# Nanobody variants against heat shock protein 70

This site on heat shock protein 70 posed a problem of mixed chemistry. Methionines and isoleucines lay among glutamates, aspartate and lysines on a surface built mostly of helices and strands, so a binder had to cover nonpolar patches without stranding nearby charges away from water. All structures and binding effects described here were predicted by computation, and none was measured.

Target sequence: MATEKAPAIGIDLGTANSCVGVFRNGEVEIIANDQGNRTTPNYVGFTDTKILIGESAKNQVAMNPNNTIFDVKRLIGRRFTDDNVQSDMKHWPFTVINQGGKPMLQVDYMGEKRTMAPGEISSMVLTKLKESAESHIGQKINNAVITVPAYFNDAQRQATKDAGMTAGLNILGIINDPTAAALRGT

Starting nanobody: EVQLVESGGGVVQPGGSLRLSCAASGFTSIFYVMYWYRQAAGIERELIARISILGNAFYVDSVKGRFTISRDNSENTMYLQMNSLRAEDTGLYYCAKGGFDEGTYRYVIIWGQGTLVTVSS

Predicted structure:
Amino acid sequence: MATEKAPAIGIDLGTANSCVGVFRNGEVEIIANDQGNRTTPNYVGFTDTKILIGESAKNQVAMNPNNTIFDVKRLIGRRFTDDNVQSDMKHWPFTVINQGGKPMLQVDYMGEKRTMAPGEISSMVLTKLKESAESHIGQKINNAVITVPAYFNDAQRQATKDAGMTAGLNILGIINDPTAAALRGT
Amino acid sequence: EVQLVESGGGVVQPGGSLRLSCAASGFTSIFYVMYWYRQAAGIERELIARISILGNAFYVDSVKGRFTISRDNSENTMYLQMNSLRAEDTGLYYCAKGGFDEGTYRYVIIWGQGTLVTVSS
Repeated sequence: MATEKAPAIGIDLGTANSCVGVFRNGEVEIIANDQGNRTTPNYVGFTDTKILIGESAKNQVAMNPNNTIFDVKRLIGRRFTDDNVQSDMKHWPFTVINQGGKPMLQVDYMGEKRTMAPGEISSMVLTKLKESAESHIGQKINNAVITVPAYFNDAQRQATKDAGMTAGLNILGIINDPTAAALRGT
Repeated sequence: EVQLVESGGGVVQPGGSLRLSCAASGFTSIFYVMYWYRQAAGIERELIARISILGNAFYVDSVKGRFTISRDNSENTMYLQMNSLRAEDTGLYYCAKGGFDEGTYRYVIIWGQGTLVTVSS
């Protein structure tokens, strides 16, 4: 294994949008994505030819509503029978099915129906954020911390960690979002 | 049952080239990371490259610029093009798949059996 270490990144994996920052000199620098935006929509779109992630997915949701996935933070680490999942399903244009008691996404991709876990969707967003950070820094990134709401339980935190590892990251920790705490203090 | 089958190993002189393949099957998910590891005699298995579903590649310093990892998502096949091979590249090369297990929905790594690469004059 190479001994030179790239800087760690911090990812705020939000419900509607996410952002990534790099840790250096005791500070966090928020990184703009390839479109110049400091946040990336938590949208993943599946088409006949490719997977769209972030702004490109959100921009085509009106033309591809059944195969554009969003709000997966509301599914990750939950059971299919969870009251919040059942309620949320009434409002989503995409299909959520019960597999082994877990809510799974079903989409049409490249002409075939495909089923995937909410964590797989999150891993695609995490991959795009990692790549934005790598482009900004000029180095490949291995290490990350992901922030989550303080109310996330152990299952939700573990599912988030698994999503990060599926994106190819070494997850140093799942920590509480300090912005949520600061807002409560005001 | 998930299966990873490596191929393309062999004997080659220093400075030569080989292309390894890893065919993956036995799963339905399409979102996973693929890895190449190698194991030289007397040494623990070491990561040499990985590639995400989006084609983003990572290389350790010892192979950067000489090895190229790629994947064909429609055939679930990963490749490692190895150029400018050196004696220290000799070893057993494993592919690996990291992703959600379909039974437990937890992150797991599945390993292949390995393919031998020998670089000798």

Numbering is sequential along each chain and follows no antibody scheme. Each variant was made from the reference, the best nanobody up to that point, and compared with it.

## 1. F100->K

F100, in the binder's CDR3, lay against target G119, E120, D162, A163 and T166. After F100->K, the predicted affinity was far lower, and the edit was dropped. The variant could not be placed reliably. Despite the two acids nearby, partly burying a lysine probably cost more than charge pairing could repay.

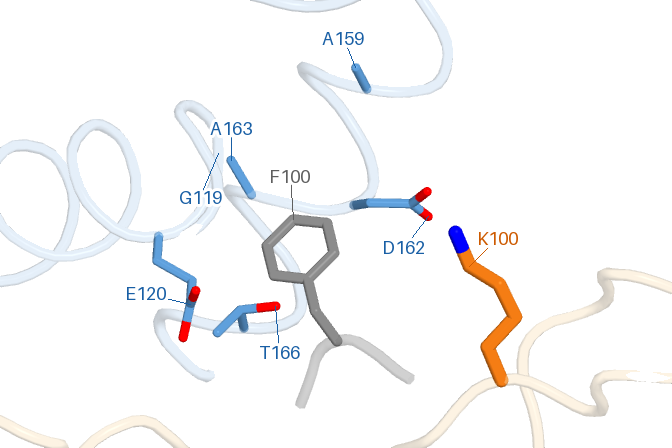
F100->K laid onto the reference pose near target E120, D162 and T166, with the old side chain gray, the new one orange and target residues blue. Throughout, dashed lines are the polar contacts of just the one model drawn; the text goes by what most predictions agree on, which may be fewer bonds.

## 2. Y105->N

Y105 in CDR3 rested on target K102 and M104. With Y105->N swapped in, the nanobody was predicted to bind much like the reference, which stayed unchanged. Asparagine kept the contact with K102 and traded M104 for target A117, suggesting that the aromatic ring was dispensable.

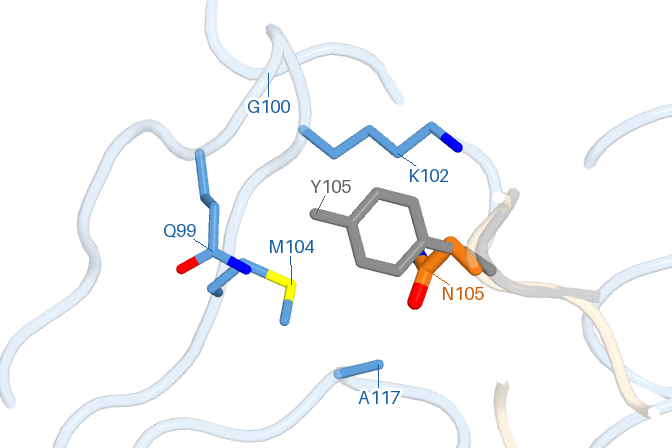
Y105->N beside target K102, M104 and A117.

## 3. S52->K

S52 in CDR2 only grazed target T127 and E131. Relative to the reference, S52->K was expected to bind far worse and was discarded. No dependable complex emerged. A position so close to the target helix may have lacked room for a long side chain.

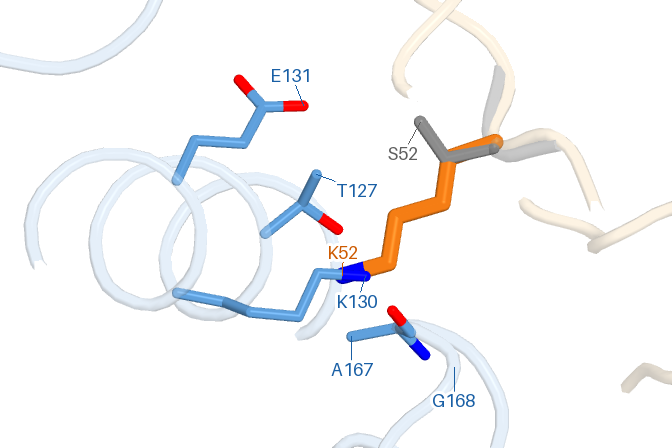
S52->K laid onto the reference pose near target T127, K130 and E131.

## 4. G99->M

G99 in CDR3 made marginal contact with target T166. After G99->M, the computed affinity was lower, so glycine stayed. The variant's placement was uncertain, but a side chain here may have crowded the interface or disfavored a backbone shape open to glycine.

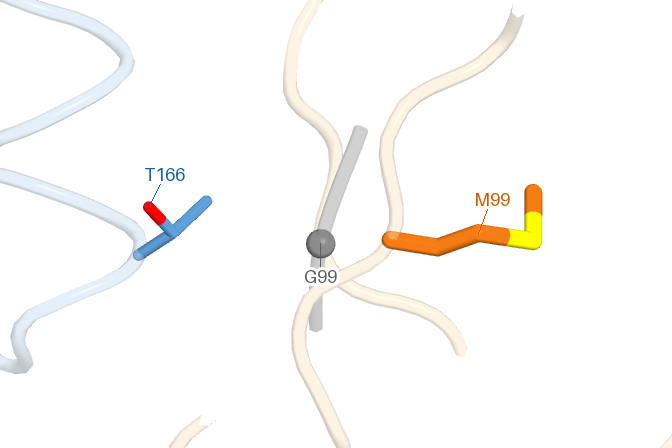
G99->M next to target T166.

## 5. F31->D

F31 in CDR1 leaned on target M124. With F31->D, the nanobody ended up a much weaker predicted binder, and the edit was not kept. Its orientation was unresolved. A carboxylate probably made a poor substitute for a ring beside a nonpolar methionine.

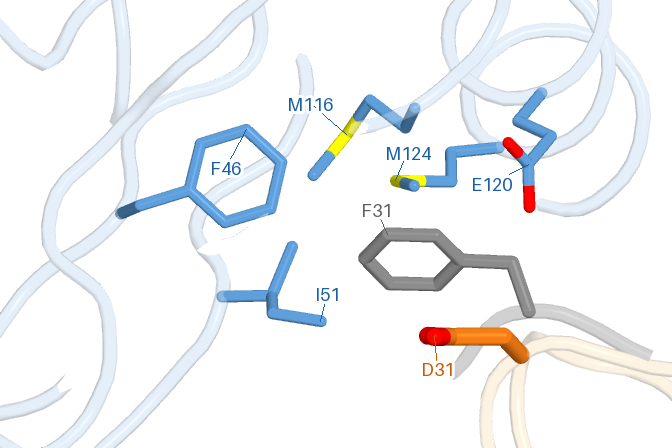
F31->D laid onto the reference pose among target F46, I51, M116, E120 and M124.

## 6. Y107->R

Y107 in CDR3 covered target D162, M165 and T166. Compared with the reference, Y107->R was predicted to bind far worse, so tyrosine remained. No trustworthy structure resulted. Arginine could in principle have paired with the aspartate, but the ring's broad packing surface apparently mattered more.

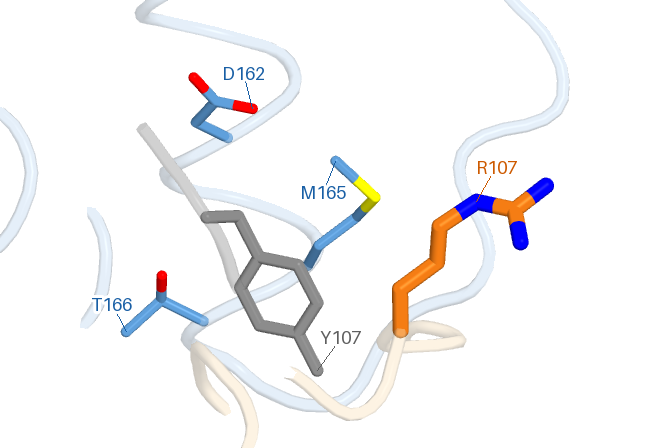
Y107->R laid onto the reference pose against target D162, M165 and T166.

## 7. V33->T + R50->A + R106->L

Binder V33 brushed target T166, A167 and G168. Binder R50 hydrogen-bonded to target N142 and the backbone of I141 and G168, close to the like charge of K130. Binder R106 lay on target Q158 and formed a salt bridge with D162.

After V33->T + R50->A + R106->L, the modelled affinity was far lower, and all three were dropped. The complex was poorly defined. Losing the polar contacts of two arginines was a plausible cause, though no single edit could be blamed.

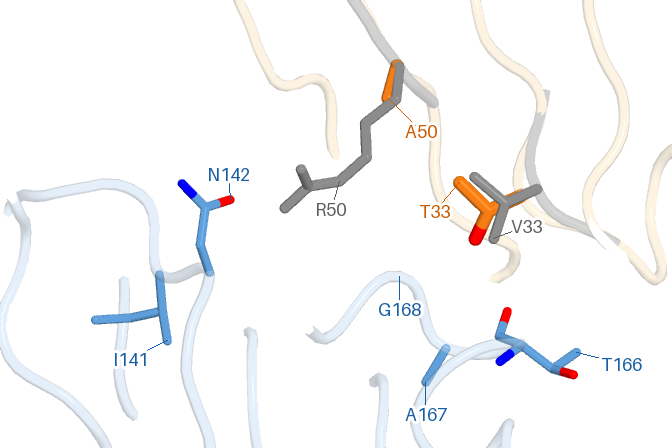
R50->A and V33->T laid onto the reference pose near target I141, N142, T166 and G168.

## 8. S29->H + G99->S + F100->Y

Binder S29 and G99 lightly touched target E120 and T166, respectively, while binder F100 lay against both and their neighbors. Swapping in S29->H + G99->S + F100->Y gave a much weaker predicted binder, and the reference stood. No clear binding mode emerged. Every edit added bulk, so crowding was possible at any of the three positions.

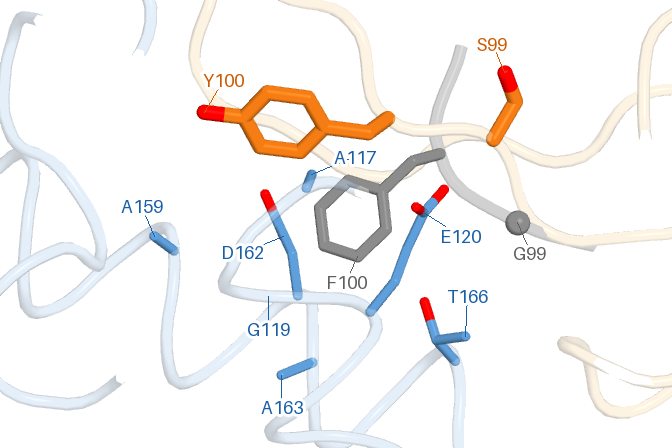
F100->Y and G99->S near target E120, D162 and T166.

## 9. S52->M + F100->Y + R106->Q

Binder S52 skimmed target T127 and E131, binder F100 sat between target E120 and D162, and binder R106 paired with that aspartate. Relative to the reference, S52->M + F100->Y + R106->Q was expected to bind far worse and was set aside. Its contacts could not be assigned. Both variants containing F100->Y had fared badly, but added bulk at position 52 or the lost arginine charge could also have explained this result.

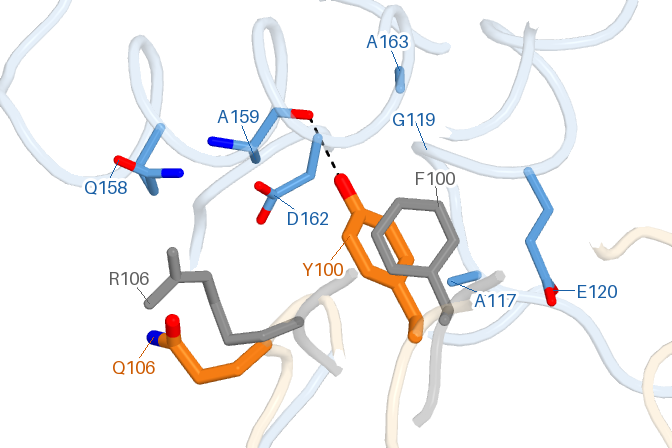
F100->Y and R106->Q near target E120, Q158 and D162.

## 10. G99->Q

Binder G99 lay just within reach of target T166. After G99->Q, the predicted affinity fell sharply, and the edit was discarded. There was no reliable structure to inspect. Polar glutamine, like nonpolar methionine, was disfavored, which pointed to size or backbone geometry.

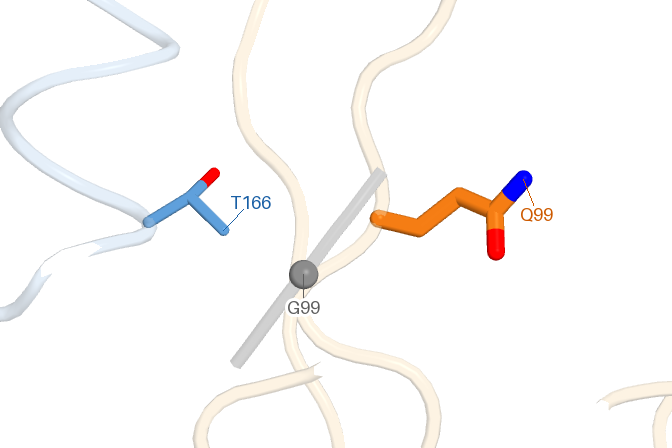
G99->Q next to target T166.

## 11. G99->F

G99->F put an aromatic ring where the binder's glycine had grazed target T166. The nanobody ended up a far weaker predicted binder, so glycine was retained. The complex was again uncertain, but the result fit a loop with little tolerance for a side chain here.

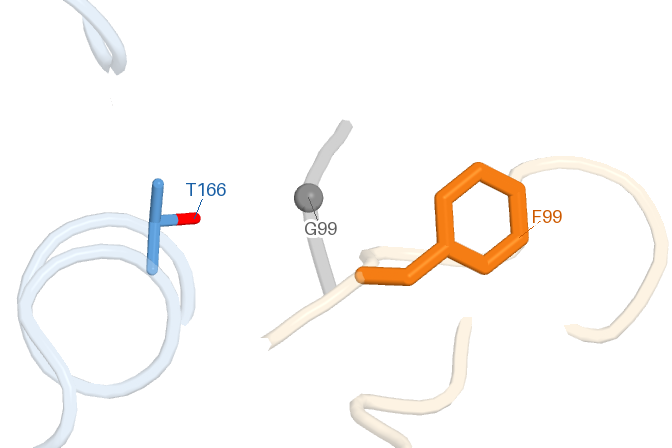
G99->F next to target T166.

## 12. F100->I

The ring of binder F100 contacted target G119, E120, D162, A163 and T166. Relative to the reference, F100->I was predicted to bind far better, and it became the new reference.

Isoleucine packed against target E120 and D162, and binder S29 gained a hydrogen bond to that glutamate. A smaller, still nonpolar side chain may have relieved crowding and let CDR1 settle against the target, although the contacts alone did not explain so large a gain.

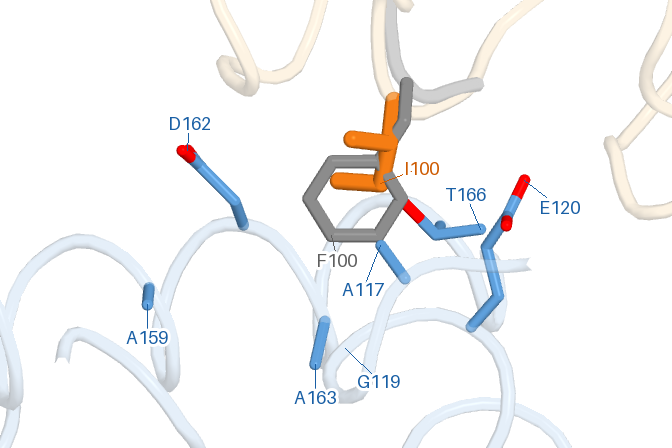
F100->I among target G119, E120, D162, A163 and T166.

## 13. F31->V + R106->K + Y107->Q

In the new reference, binder F31 nestled among target F46, I51, M116, E120 and M124. Binder R106 still met target Q158 and D162, while binder Y107 covered target D162, M165 and T166 and made a backbone hydrogen bond with the aspartate.

After F31->V + R106->K + Y107->Q, the computed affinity was far lower, and none was kept. The variant could not be positioned with confidence. Removing two rings probably cost packing, but their effects could not be separated from that of the lysine.

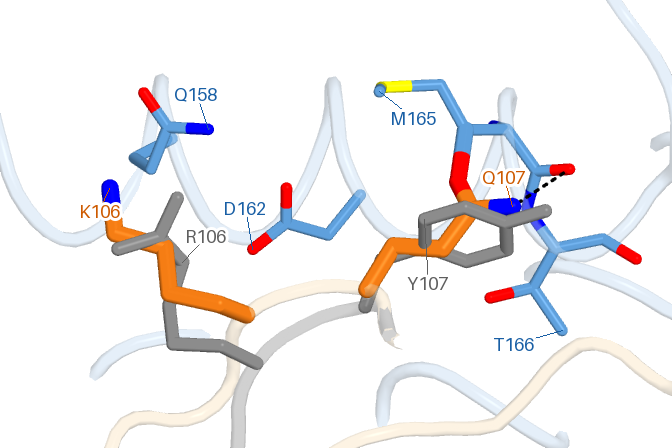
Y107->Q and R106->K near target Q158, D162, M165 and T166.

## 14. R106->K

Binder R106 lay along target Q158 and formed a salt bridge with D162. With R106->K alone, the nanobody ended up a weaker predicted binder, so arginine stayed. Lysine scarcely reached the aspartate, and a new hydrogen bond from binder Y105 to target Q99 did not compensate. Since charge was conserved, arginine's reach and flat guanidinium group were the likely difference.

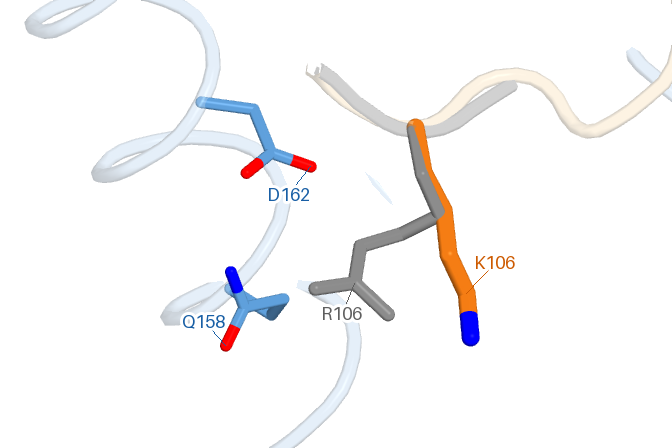
R106->K beside target Q158 and D162.

## 15. F58->D

F58 in CDR2 rested on target K140. Compared with the reference, F58->D was expected to bind better and was carried forward. Aspartate kept that contact and added a salt bridge to the lysine, which apparently outweighed the like charge of nearby target E134.

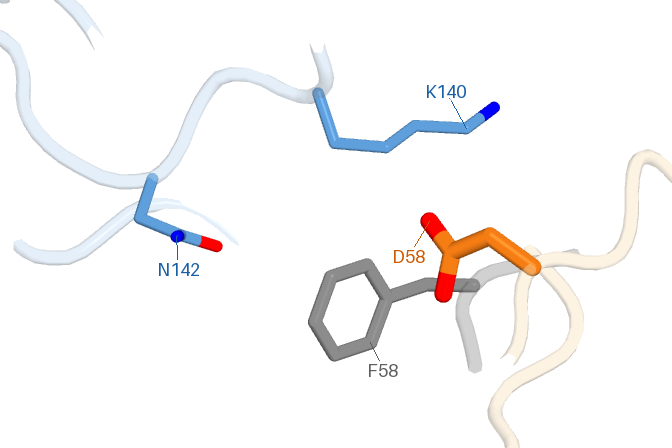
F58->D beside target K140 and N142.

## 16. N56->S + G98->S + Y105->L

Binder N56 touched and hydrogen-bonded to target E131, binder G98 brushed target T166, and binder Y105 rested on target K102 and M104. After N56->S + G98->S + Y105->L, the predicted affinity was higher, and all three entered the reference.

S56 hydrogen-bonded to target K140, S98 lay against target T166 and bonded to its backbone, and L105 kept the tyrosine's partners. CDR1 also shifted. Binder I30 gained target I51 and M124, binder Y32 replaced S29 in bonding to target E120, and binder F31 lost target F46 and I51. The new hydrogen bonds may have helped, but the gain could only be assigned to the set.

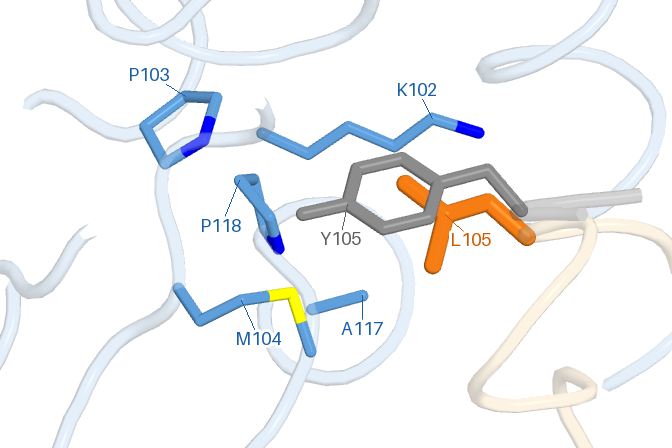
Y105->L near target K102, M104 and A117.

## 17. T104->S

T104 in CDR3 made only glancing contact with target K102. With T104->S swapped in, the nanobody was predicted to bind about as well as the reference, which was retained. Serine touched the lysine just as lightly, so threonine's methyl group probably contributed little.

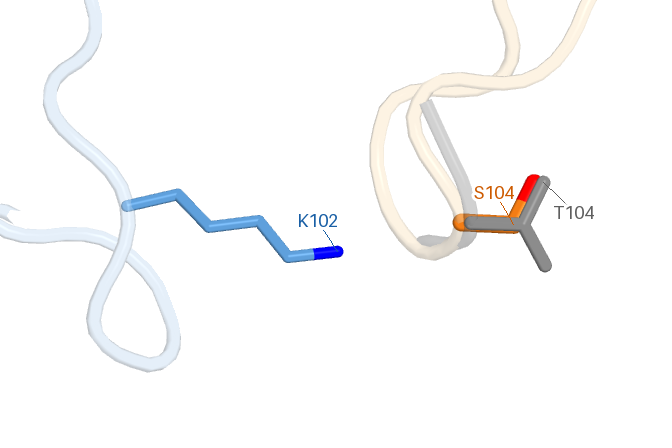
T104->S beside target K102.

## The resulting design

The best design was variant 16, which carried N56->S + F58->D + G98->S + F100->I + Y105->L relative to the start. It was predicted to bind far better than the starting nanobody, and its interface was modelled with confidence.

Final sequence: EVQLVESGGGVVQPGGSLRLSCAASGFTSIFYVMYWYRQAAGIERELIARISILGSADYVDSVKGRFTISRDNSENTMYLQMNSLRAEDTGLYYCAKSGIDEGTLRYVIIWGQGTLVTVSS

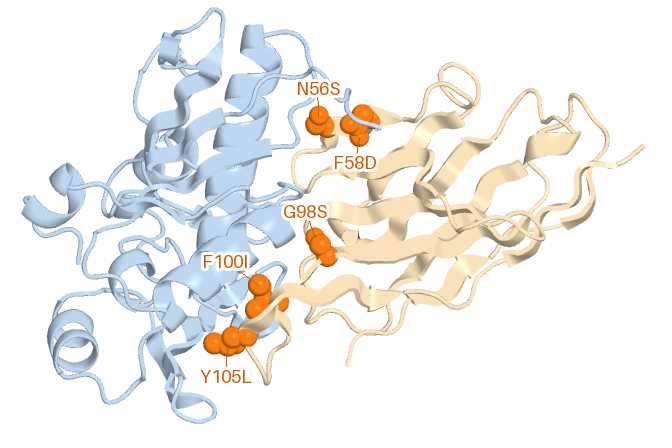
The final complex, with the target pale blue, the binder pale orange and side chains that differ from the start as orange spheres.

## What the predictions favored

In CDR3, the predictions favored a close fit around target E120, D162 and T166: a medium-sized nonpolar isoleucine at 100, glycine at 99, arginine at 106 for the salt bridge, and tyrosine at 107 for packing. Serine at 98 added a hydrogen bond as part of a favorable set, while positions 104 and 105 tolerated the changes tried.

In CDR2, they favored short polar side chains, with S52 bonded to target E131 and with S56 and D58 facing target K140, although the D58 salt bridge did not persist in the final model. Binder R50 bonded to target N142 but was never edited alone. Binder I30, Y32, I53 and L54, none of them edited, covered the patch around target M124 and T127. Phenylalanine was preferred to aspartate at binder position 31, though it was no longer a main contact in the final model.

The changes to avoid, by these predictions, were lysine at 100, aspartate at 31, long side chains at 52 or 99, and arginine at 107. Even the conservative R106->K was disfavored, so a positive charge near this target's acids appeared to help only when its shape also fit.